# Side-chain changes in a minibinder against a GCN5-related N-acetyltransferase

The starting design is an 87-residue minibinder with three helices and a C-terminal tail. Its target is a GCN5-related N-acetyltransferase from *Exiguobacterium*, possibly a single domain of that protein.

Target sequence: MEIRIIQAPEVISLRHEVLRPNQPIEMCTYPDDQREGTFHLGGIKDGHIVAVGTFIQRSHETYPELTYQLRGMATSPAVRGEGYGKALLEEARNRLKAQGADGWWCNARLVAVPFYERLGLTVASESFEIEGIGPHHIMVDRF

Starting binder: MSQEELEREVAKILTRYFDEISAASGLPPEEMQRRLREIFERFRAEVFERLDADADPEFRRRVERVVREFFREAVLAFAMGELGFYQ

Modelled complex:
């Protein structure tokens, strides 16, 4: 299974298809895609990007030692169950550990909590809802 | 103004708020909620002014719906986590 650094423009199509199919493409370009310290990973199958994830250098105020935020995790339905999401996060963890980062955080949808738990993230907050979007938990991983 | 044109215009205006929405993601939940409400009010006001949304009651309802829906999606995309199609 091939996971590698990809460029910011390369994440947009899969974000749109998987995360925001009914929204304008402008909702799939994140302001942080070009933020210093941010990197993007892609899962590659048969020369095509089939999974993407974005790792933004931003600390959480409650967990300031956790200097990266996970966002934009999307896997093509064509590779469902093939483990691309897991491989993508494992590669990101290895890269961040190698550069001395202390961990990462995300605001995880409740339905995603079991997936992130299997990968070593833990729930750090009670459930919350923002603007009717919920339920979510802050999830963290300390390396 | 067609629905497609409305959505395109609202999305363009919304892009000016993406950085603030994204930065809110790192706040504790209660503070994030307060900050996002403040951002929403400014965004909504800008859309209503630039599109003259109050000129027609039916148009006003369409604009209100699009503004709320698009802002919610931006919060989900830029402040909250996503996970698509893992098994």
């Amino acid at each position: 299974m091939e996971i590698r650094i990809i460029q910011a423009p390369e994440v947009i199509s899969l974000r749109h298809e998987v995360l925001r199919p009914n929204q304008p493409i402008e909702m799939c370009t994140y302001p942080d895609d070009q933020r210093e310290g941010t990197f993007h990973l892609g899962g590659i199958k048969d020369g095509h990007i089939v999974a993407v994830g974005t790792f933004i250098q931003r600390s959480h105020e409650t967990y300031p030692e956790l200097t990266y935020q996970l966002r934009g995790m999307a896997t093509s339905p064509a590779v469902r169950g093939e483990g691309y999401g897991k491989a993508l996060l494992e590669e990101a963890r290895n890269r961040l550990k190698a550069q001395g980062a202390d961990g990462w955080w995300c605001n995880a949808r409740l339905v995603a909590v079991p997936f992130y738990e299997r990968l070593g993230l833990t729930v750090a907050s009670e459930s919350f809802e923002i603007e009717g979007i919920g339920p979510h938990h802050i999830m963290v991983d300390r390396f | 103004m067609s629905q497609e044109e409305l959505e395109r215009e609202v999305a363009k205006i919304l892009t000016r708020y993406f950085d603030e929405i994204s930065a809110a993601s790192g706040l504790p939940p209660e503070e994030m909620q307060r900050r996002l409400r403040e951002i929403f009010e400014r965004f909504r006001a800008e859309v209503f002014e630039r599109l003259d949304a109050d000129a027609d009651p039916e148009f006003r309802r369409r604009v209100e719906r699009v503004v709320r829906e698009f802002f919610r999606e931006a919060v989900l995309a830029f402040a909250m986590g996503e996970l698509g199609f893992y098994q």

All structures and outcomes here come from computation, and no affinity has been measured.

Helix 1 of the binder lies along the target's P24, E26, M27 and P31, and its S22 and S25 hydrogen-bond to the target's D32 and Q69, among others. Helix 2 covers the target's F128, I130 and I138. Helix 3 runs past the target's R20, Y30 and I133, and the tail pairs its backbone with the target's N107, M73 and T75.

Each mutant is compared with the parent sequence, the best design so far. Changes always refer to binder residues.

## E73→R/F78→E

These two changes in helix 3 are predicted to diminish binding. E73 forms a salt bridge with the target's R20, which a positively charged arginine cannot keep. F78 rests against the target's M27, Y30 and P31, whereas glutamate reaches only R71. Losing either the charge pair or the aromatic packing could be responsible.

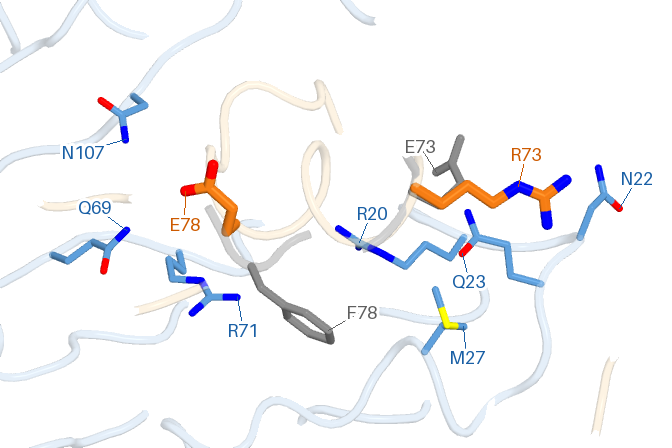
E73→R/F78→E near the target's R20, Q23, M27 and R71, with old side chains gray, new ones orange and target residues blue. Each close-up shows one of several predicted models, with close polar atoms joined by dashes; the discussion ignores those that don't recur across predictions.

## L83→I

With this change in the tail, the mutant is predicted to bind more tightly. Leucine touches the target's A112 and F115, while isoleucine lies against R109. New backbone hydrogen bonds link the binder's L76, M80 and G81 to the target's R20, R71 and H136, respectively, although helix 1 loses some packing. Branching closer to the backbone may help the tail settle differently. L83→I enters the parent sequence.

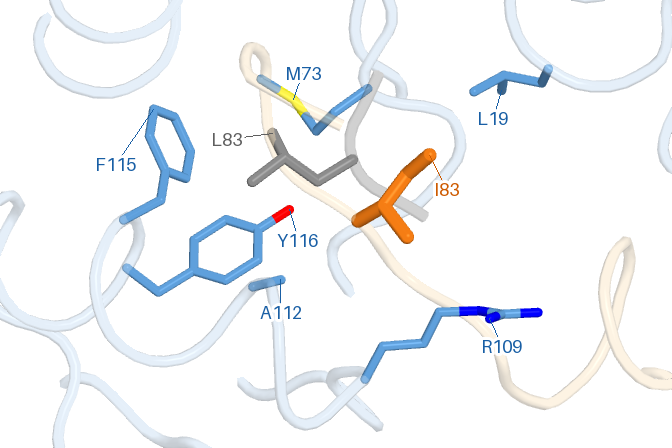
L83→I among the target's R109, A112, F115 and Y116.

## A79→R

Arginine at the end of helix 3 is predicted to bind far worse. A79 hydrogen-bonds through its backbone to the target's N107, but the mutant has no reliable placement on the target. A long, positive side chain probably fits poorly so near the target's R71 and R109.

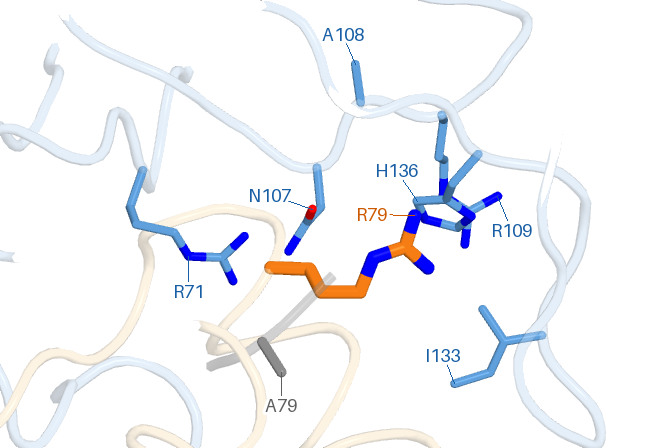
A79→R, laid onto the parent's pose, beside the target's R71, N107 and R109.

## Q87→P

Proline at the C-terminus is predicted to weaken binding. Glutamine has no lasting contact here, and proline only grazes the target's R80. Farther back, the backbone bonds gained with I83 disappear while other contacts form. Proline may shift the tail, but its own contacts do not explain the result.

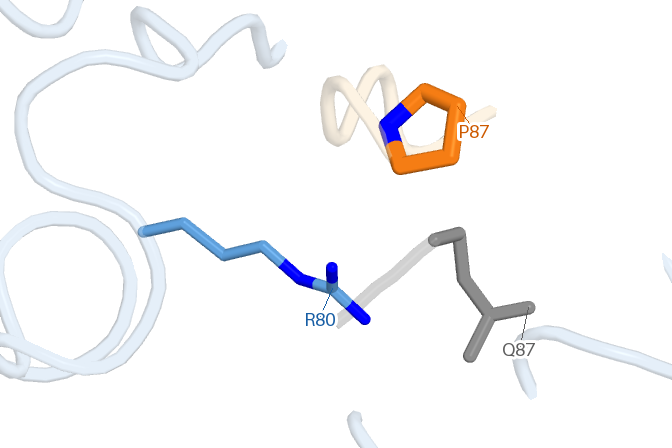
Q87→P near the target's R80, with the old binder laid onto the new pose.

## R37→V/A77→G

This mutant is predicted to bind more weakly. In helix 2, valine gives up R37's salt bridge to the target's E131. In helix 3, A77 makes a backbone hydrogen bond to the target's R71, whereas glycine merely brushes R20, Y30 and R71. Glycine also tends to loosen helices, so either change could contribute.

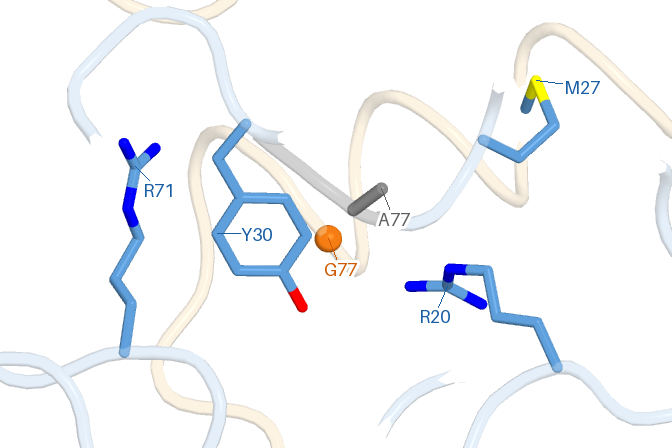
A77→G beside the target's R20, M27, Y30 and R71.

## E73→M/E82→V

Together, these changes are predicted to diminish binding greatly. Methionine keeps position 73 against the target's Q23 and adds contact with R20. The tail loses more. In this parent, E82 nestles among the target's R71, C106 and Y116, hydrogen-bonding to Y116 and to the backbones of G72, M73, N107 and R109. Valine retains only a backbone bond to Y116. Losing that polar network is the likelier cause, though the changes are not separated.

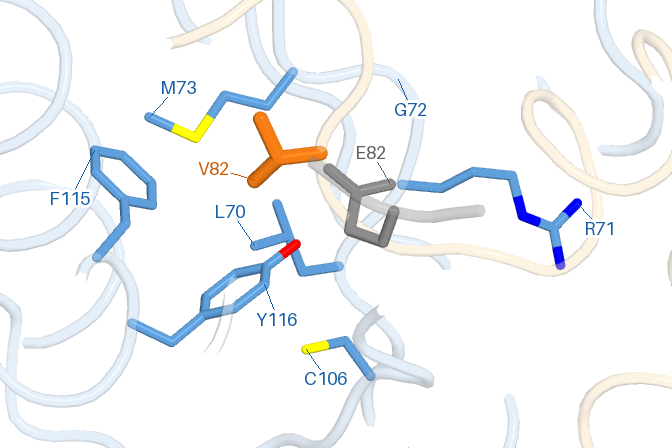
E82→V among the target's R71, G72, M73, C106 and Y116.

## G81→Q

This tail mutant is predicted to bind about as well as the parent sequence. Glycine makes a backbone bond to the target's H136. Glutamine instead enters the pocket formed by the target's L70, R71, C106 and Y116 and hydrogen-bonds to Y116. The binder's E82 leaves that pocket and pairs with the target's R20. One polar residue seems to replace another for no net gain, and G81 stays.

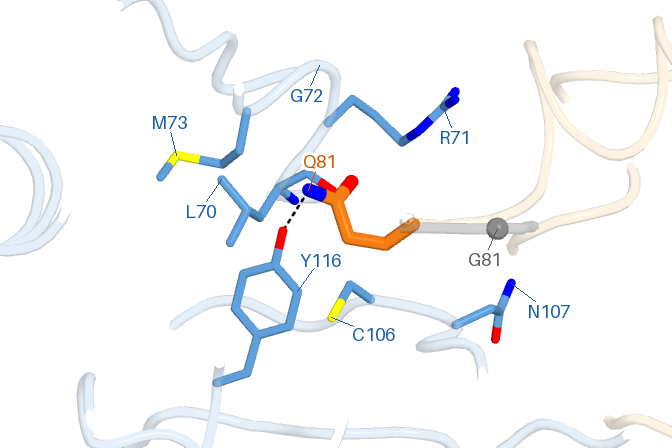
G81→Q beside the target's L70, R71, C106, N107 and Y116.

## E82→P/Q87→M

The pair is predicted to bind worse. Proline touches the target's R71, M73 and Y116 but keeps none of E82's hydrogen bonds, consistent with its lack of a carboxylate and a backbone NH. Neither glutamine nor methionine at position 87 holds onto the target, which points to position 82 without proving it responsible.

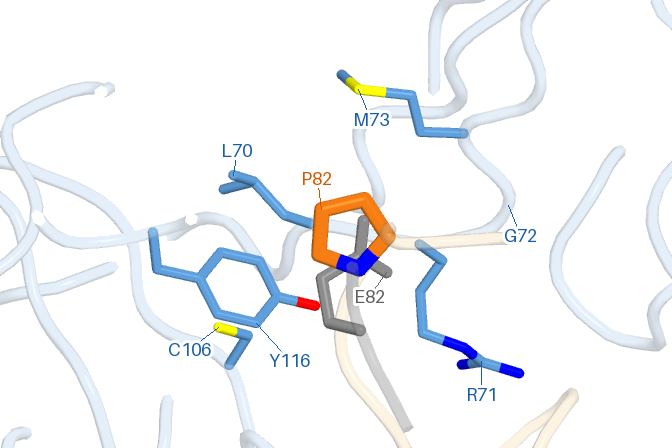
E82→P near the target's R71, M73 and Y116, with the old binder laid onto the new pose.

## S22→A/S25→N

Replacing both serines in helix 1 gives a mutant predicted to bind far more weakly. S22 touches the target's P31 and hydrogen-bonds to D32, while S25 bonds to Q69 and, through its backbone, N107. The mutant cannot be placed with confidence. Alanine lacks the hydroxyl and asparagine needs more room, so either could upset a close polar fit.

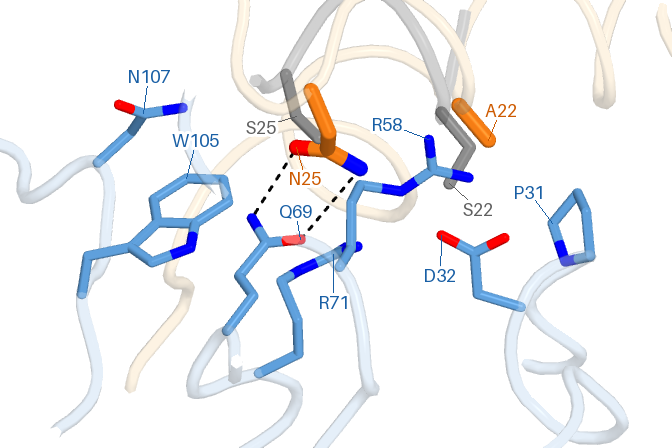
S22→A/S25→N near the target's P31, D32, Q69 and N107.

## F78→H

Histidine in helix 3 is predicted to boost binding. Phenylalanine spans the target's M27, Y30 and P31. Histidine keeps the Y30 contact and makes a backbone hydrogen bond to R71. The binder's A11 and L14 now reach the target's M27, although R37 loses its salt bridge. A smaller ring may preserve the packing on Y30 while letting helix 1 approach. F78→H joins the parent sequence.

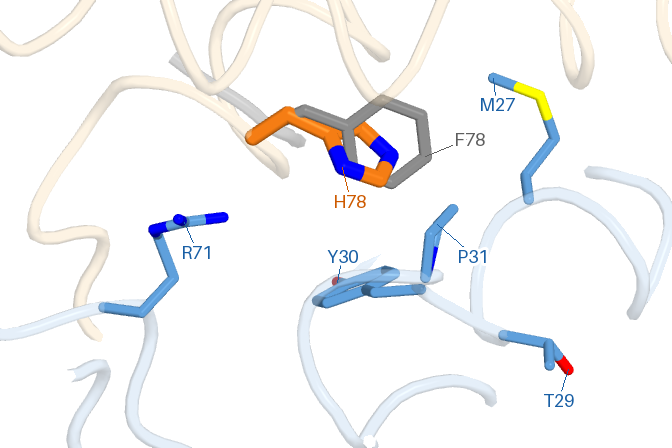
F78→H beside the target's M27, Y30, P31 and R71.

## E7→K

Reversing this charge in helix 1 leaves predicted binding essentially unchanged. Glutamate grazes the target's P24, and lysine rests more fully against it. Neither forms a salt bridge with the target, so charge seems to matter little at this edge. E7 is retained.

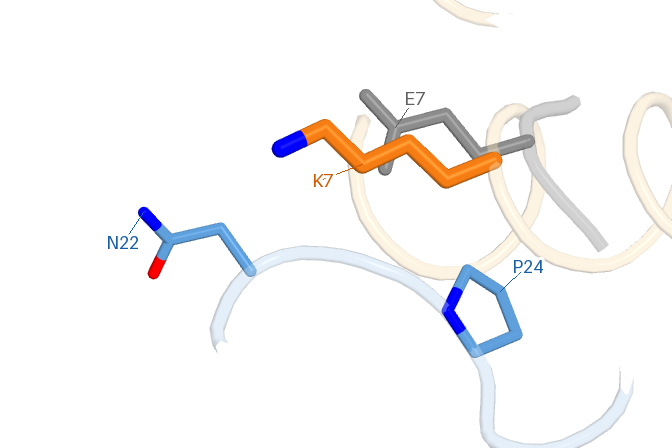
E7→K near the target's N22 and P24.

## F18→Y/E82→Y

The double tyrosine mutant is predicted to bind worse. In helix 1, F18 contacts the target's M27 and P31, but tyrosine keeps only P31. In this parent, E82 lies against the target's L19 and forms a salt bridge with R20. Tyrosine adds contact with R109 but loses the bridge. The binder's A11 and F70 also leave the target's P24, so the cost may be shared among several sites.

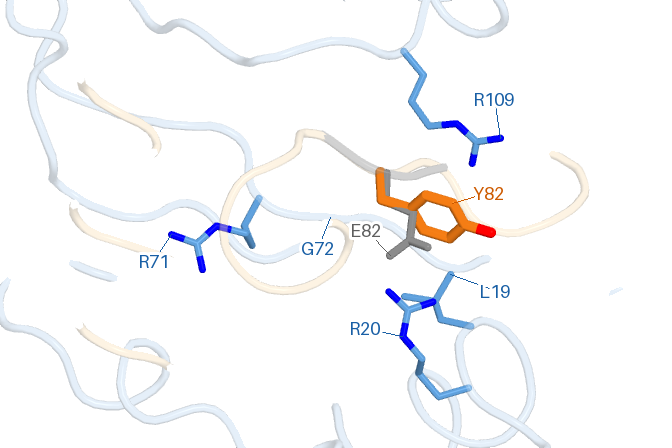
E82→Y beside the target's L19, R20 and R109.

## H78→F/M80→H

These changes are predicted to diminish binding sharply. Phenylalanine keeps position 78's contacts with the target's Y30 and R71 and adds P31, but it undoes an earlier gain. At the start of the tail, M80 touches the target's N107, I130 and H136, while the shorter, more polar histidine misses I130. That lost packing may compound the reversal.

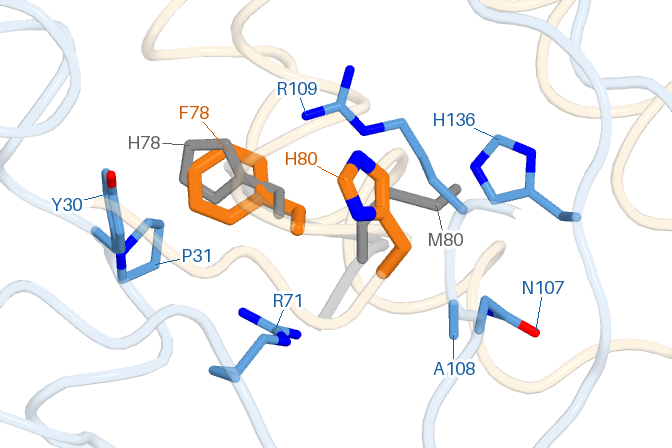
H78→F/M80→H near the target's Y30, P31, N107 and H136.

## L76→I/M80→Y

This mutant is predicted to bind better. Isoleucine in helix 3 keeps leucine's contacts with the target's R109 and I133. Tyrosine also gives up M80's contact with the target's I130, but it reaches R109 and I133, retains N107 and H136, and hydrogen-bonds to H136. The binder's Q33 now covers I130. A broad ring with a polar tip plausibly suits this mixed surface, though neither change is tested alone. Both enter the parent sequence.

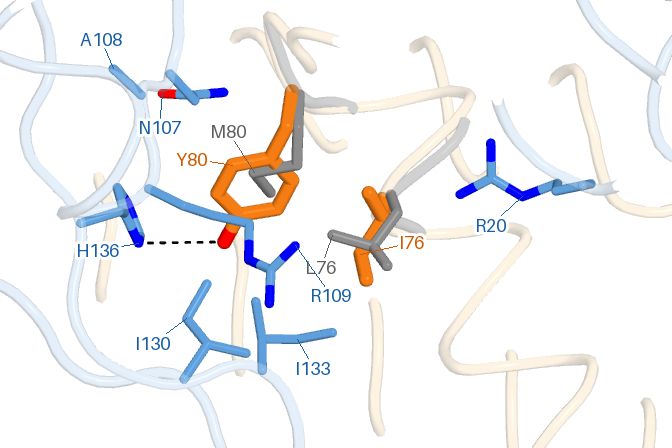
L76→I/M80→Y among the target's N107, R109, I130, I133 and H136.

## R72→G/F85→M

Weaker binding is predicted for this pair. R72 in helix 3 sits near the like charge of the target's R109 but hydrogen-bonds to the backbone of G132. Glycine removes both interactions and only skims I133. In the tail, F85 touches the target's V18, T75 and P77, and methionine loses V18. Together these losses appear to outweigh any relief from repulsion.

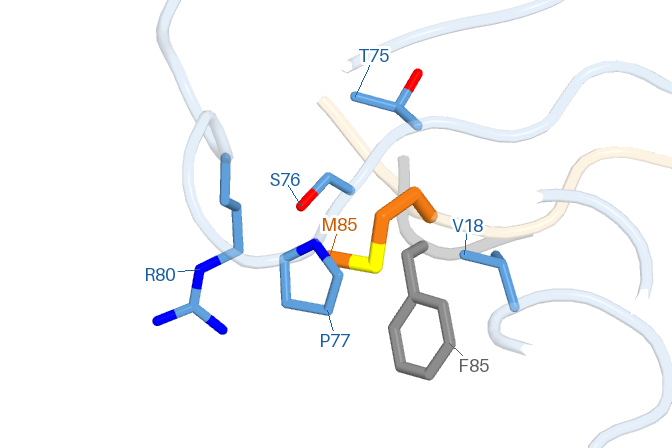
F85→M beside the target's V18, T75 and P77.

## A77→I

A larger side chain at this helix 3 position is predicted to bind much worse. Alanine sits against the target's Y30 with a backbone bond to R71. Isoleucine reaches R20 and M27 as well, but its backbone bonds to Y30 instead, and the binder's A11 and F70 lose the target's M27. The extra bulk probably displaces its neighbors, so touching more of the target need not help.

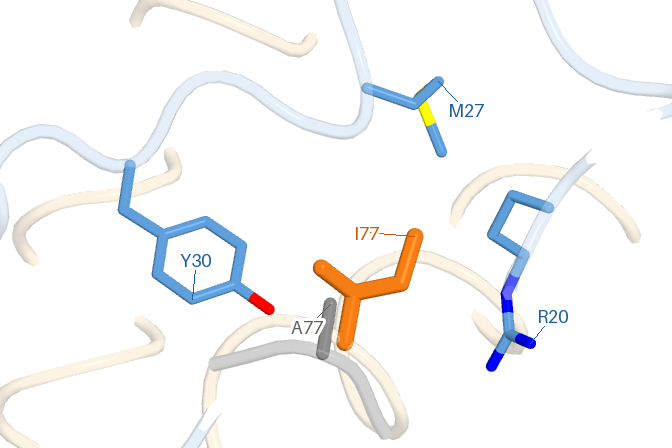
A77→I among the target's R20, M27 and Y30.

## The best design

The best design carries L76→I/F78→H/M80→Y/L83→I. It has a confidently modelled interface and is predicted to bind far more tightly than the starting design.

Final binder: MSQEELEREVAKILTRYFDEISAASGLPPEEMQRRLREIFERFRAEVFERLDADADPEFRRRVERVVREFFREAVIAHAYGEIGFYQ

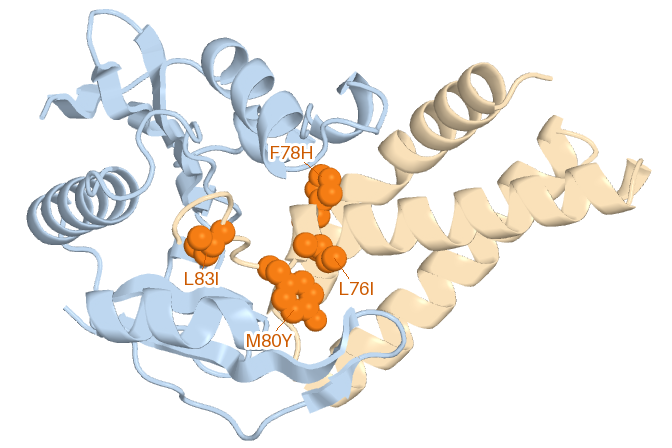
The final complex, with the target pale blue, the binder pale orange and the side chains that differ from the start as orange spheres.

## What the target wants

The predictions favor a close fit from the end of helix 3 through the tail, where the binder's backbone bonds to the target's R71, N107, M73 and T75. They favor alanine at 77 and 79, histidine at 78 against the target's Y30, and isoleucine at 83, which ends up against F115 and Y116. Isoleucine at 76 and tyrosine at 80 are favored as a pair around the target's R109, I133 and H136.

With less certainty, because the evidence comes from paired changes, they favor keeping the binder's small hydroxyls at 22 and 25, its phenylalanines at 18 and 85, its arginines at 37 and 72, and its glutamates at 73 and 82 near the target's R20. Position 7 tolerates either charge, and position 81 accepts glutamine.

The changes they most clearly disfavor are added bulk at 77, a long positive side chain at 79 and proline at 87. Mutants that strip position 82 of its carboxylate are also consistently predicted to bind worse.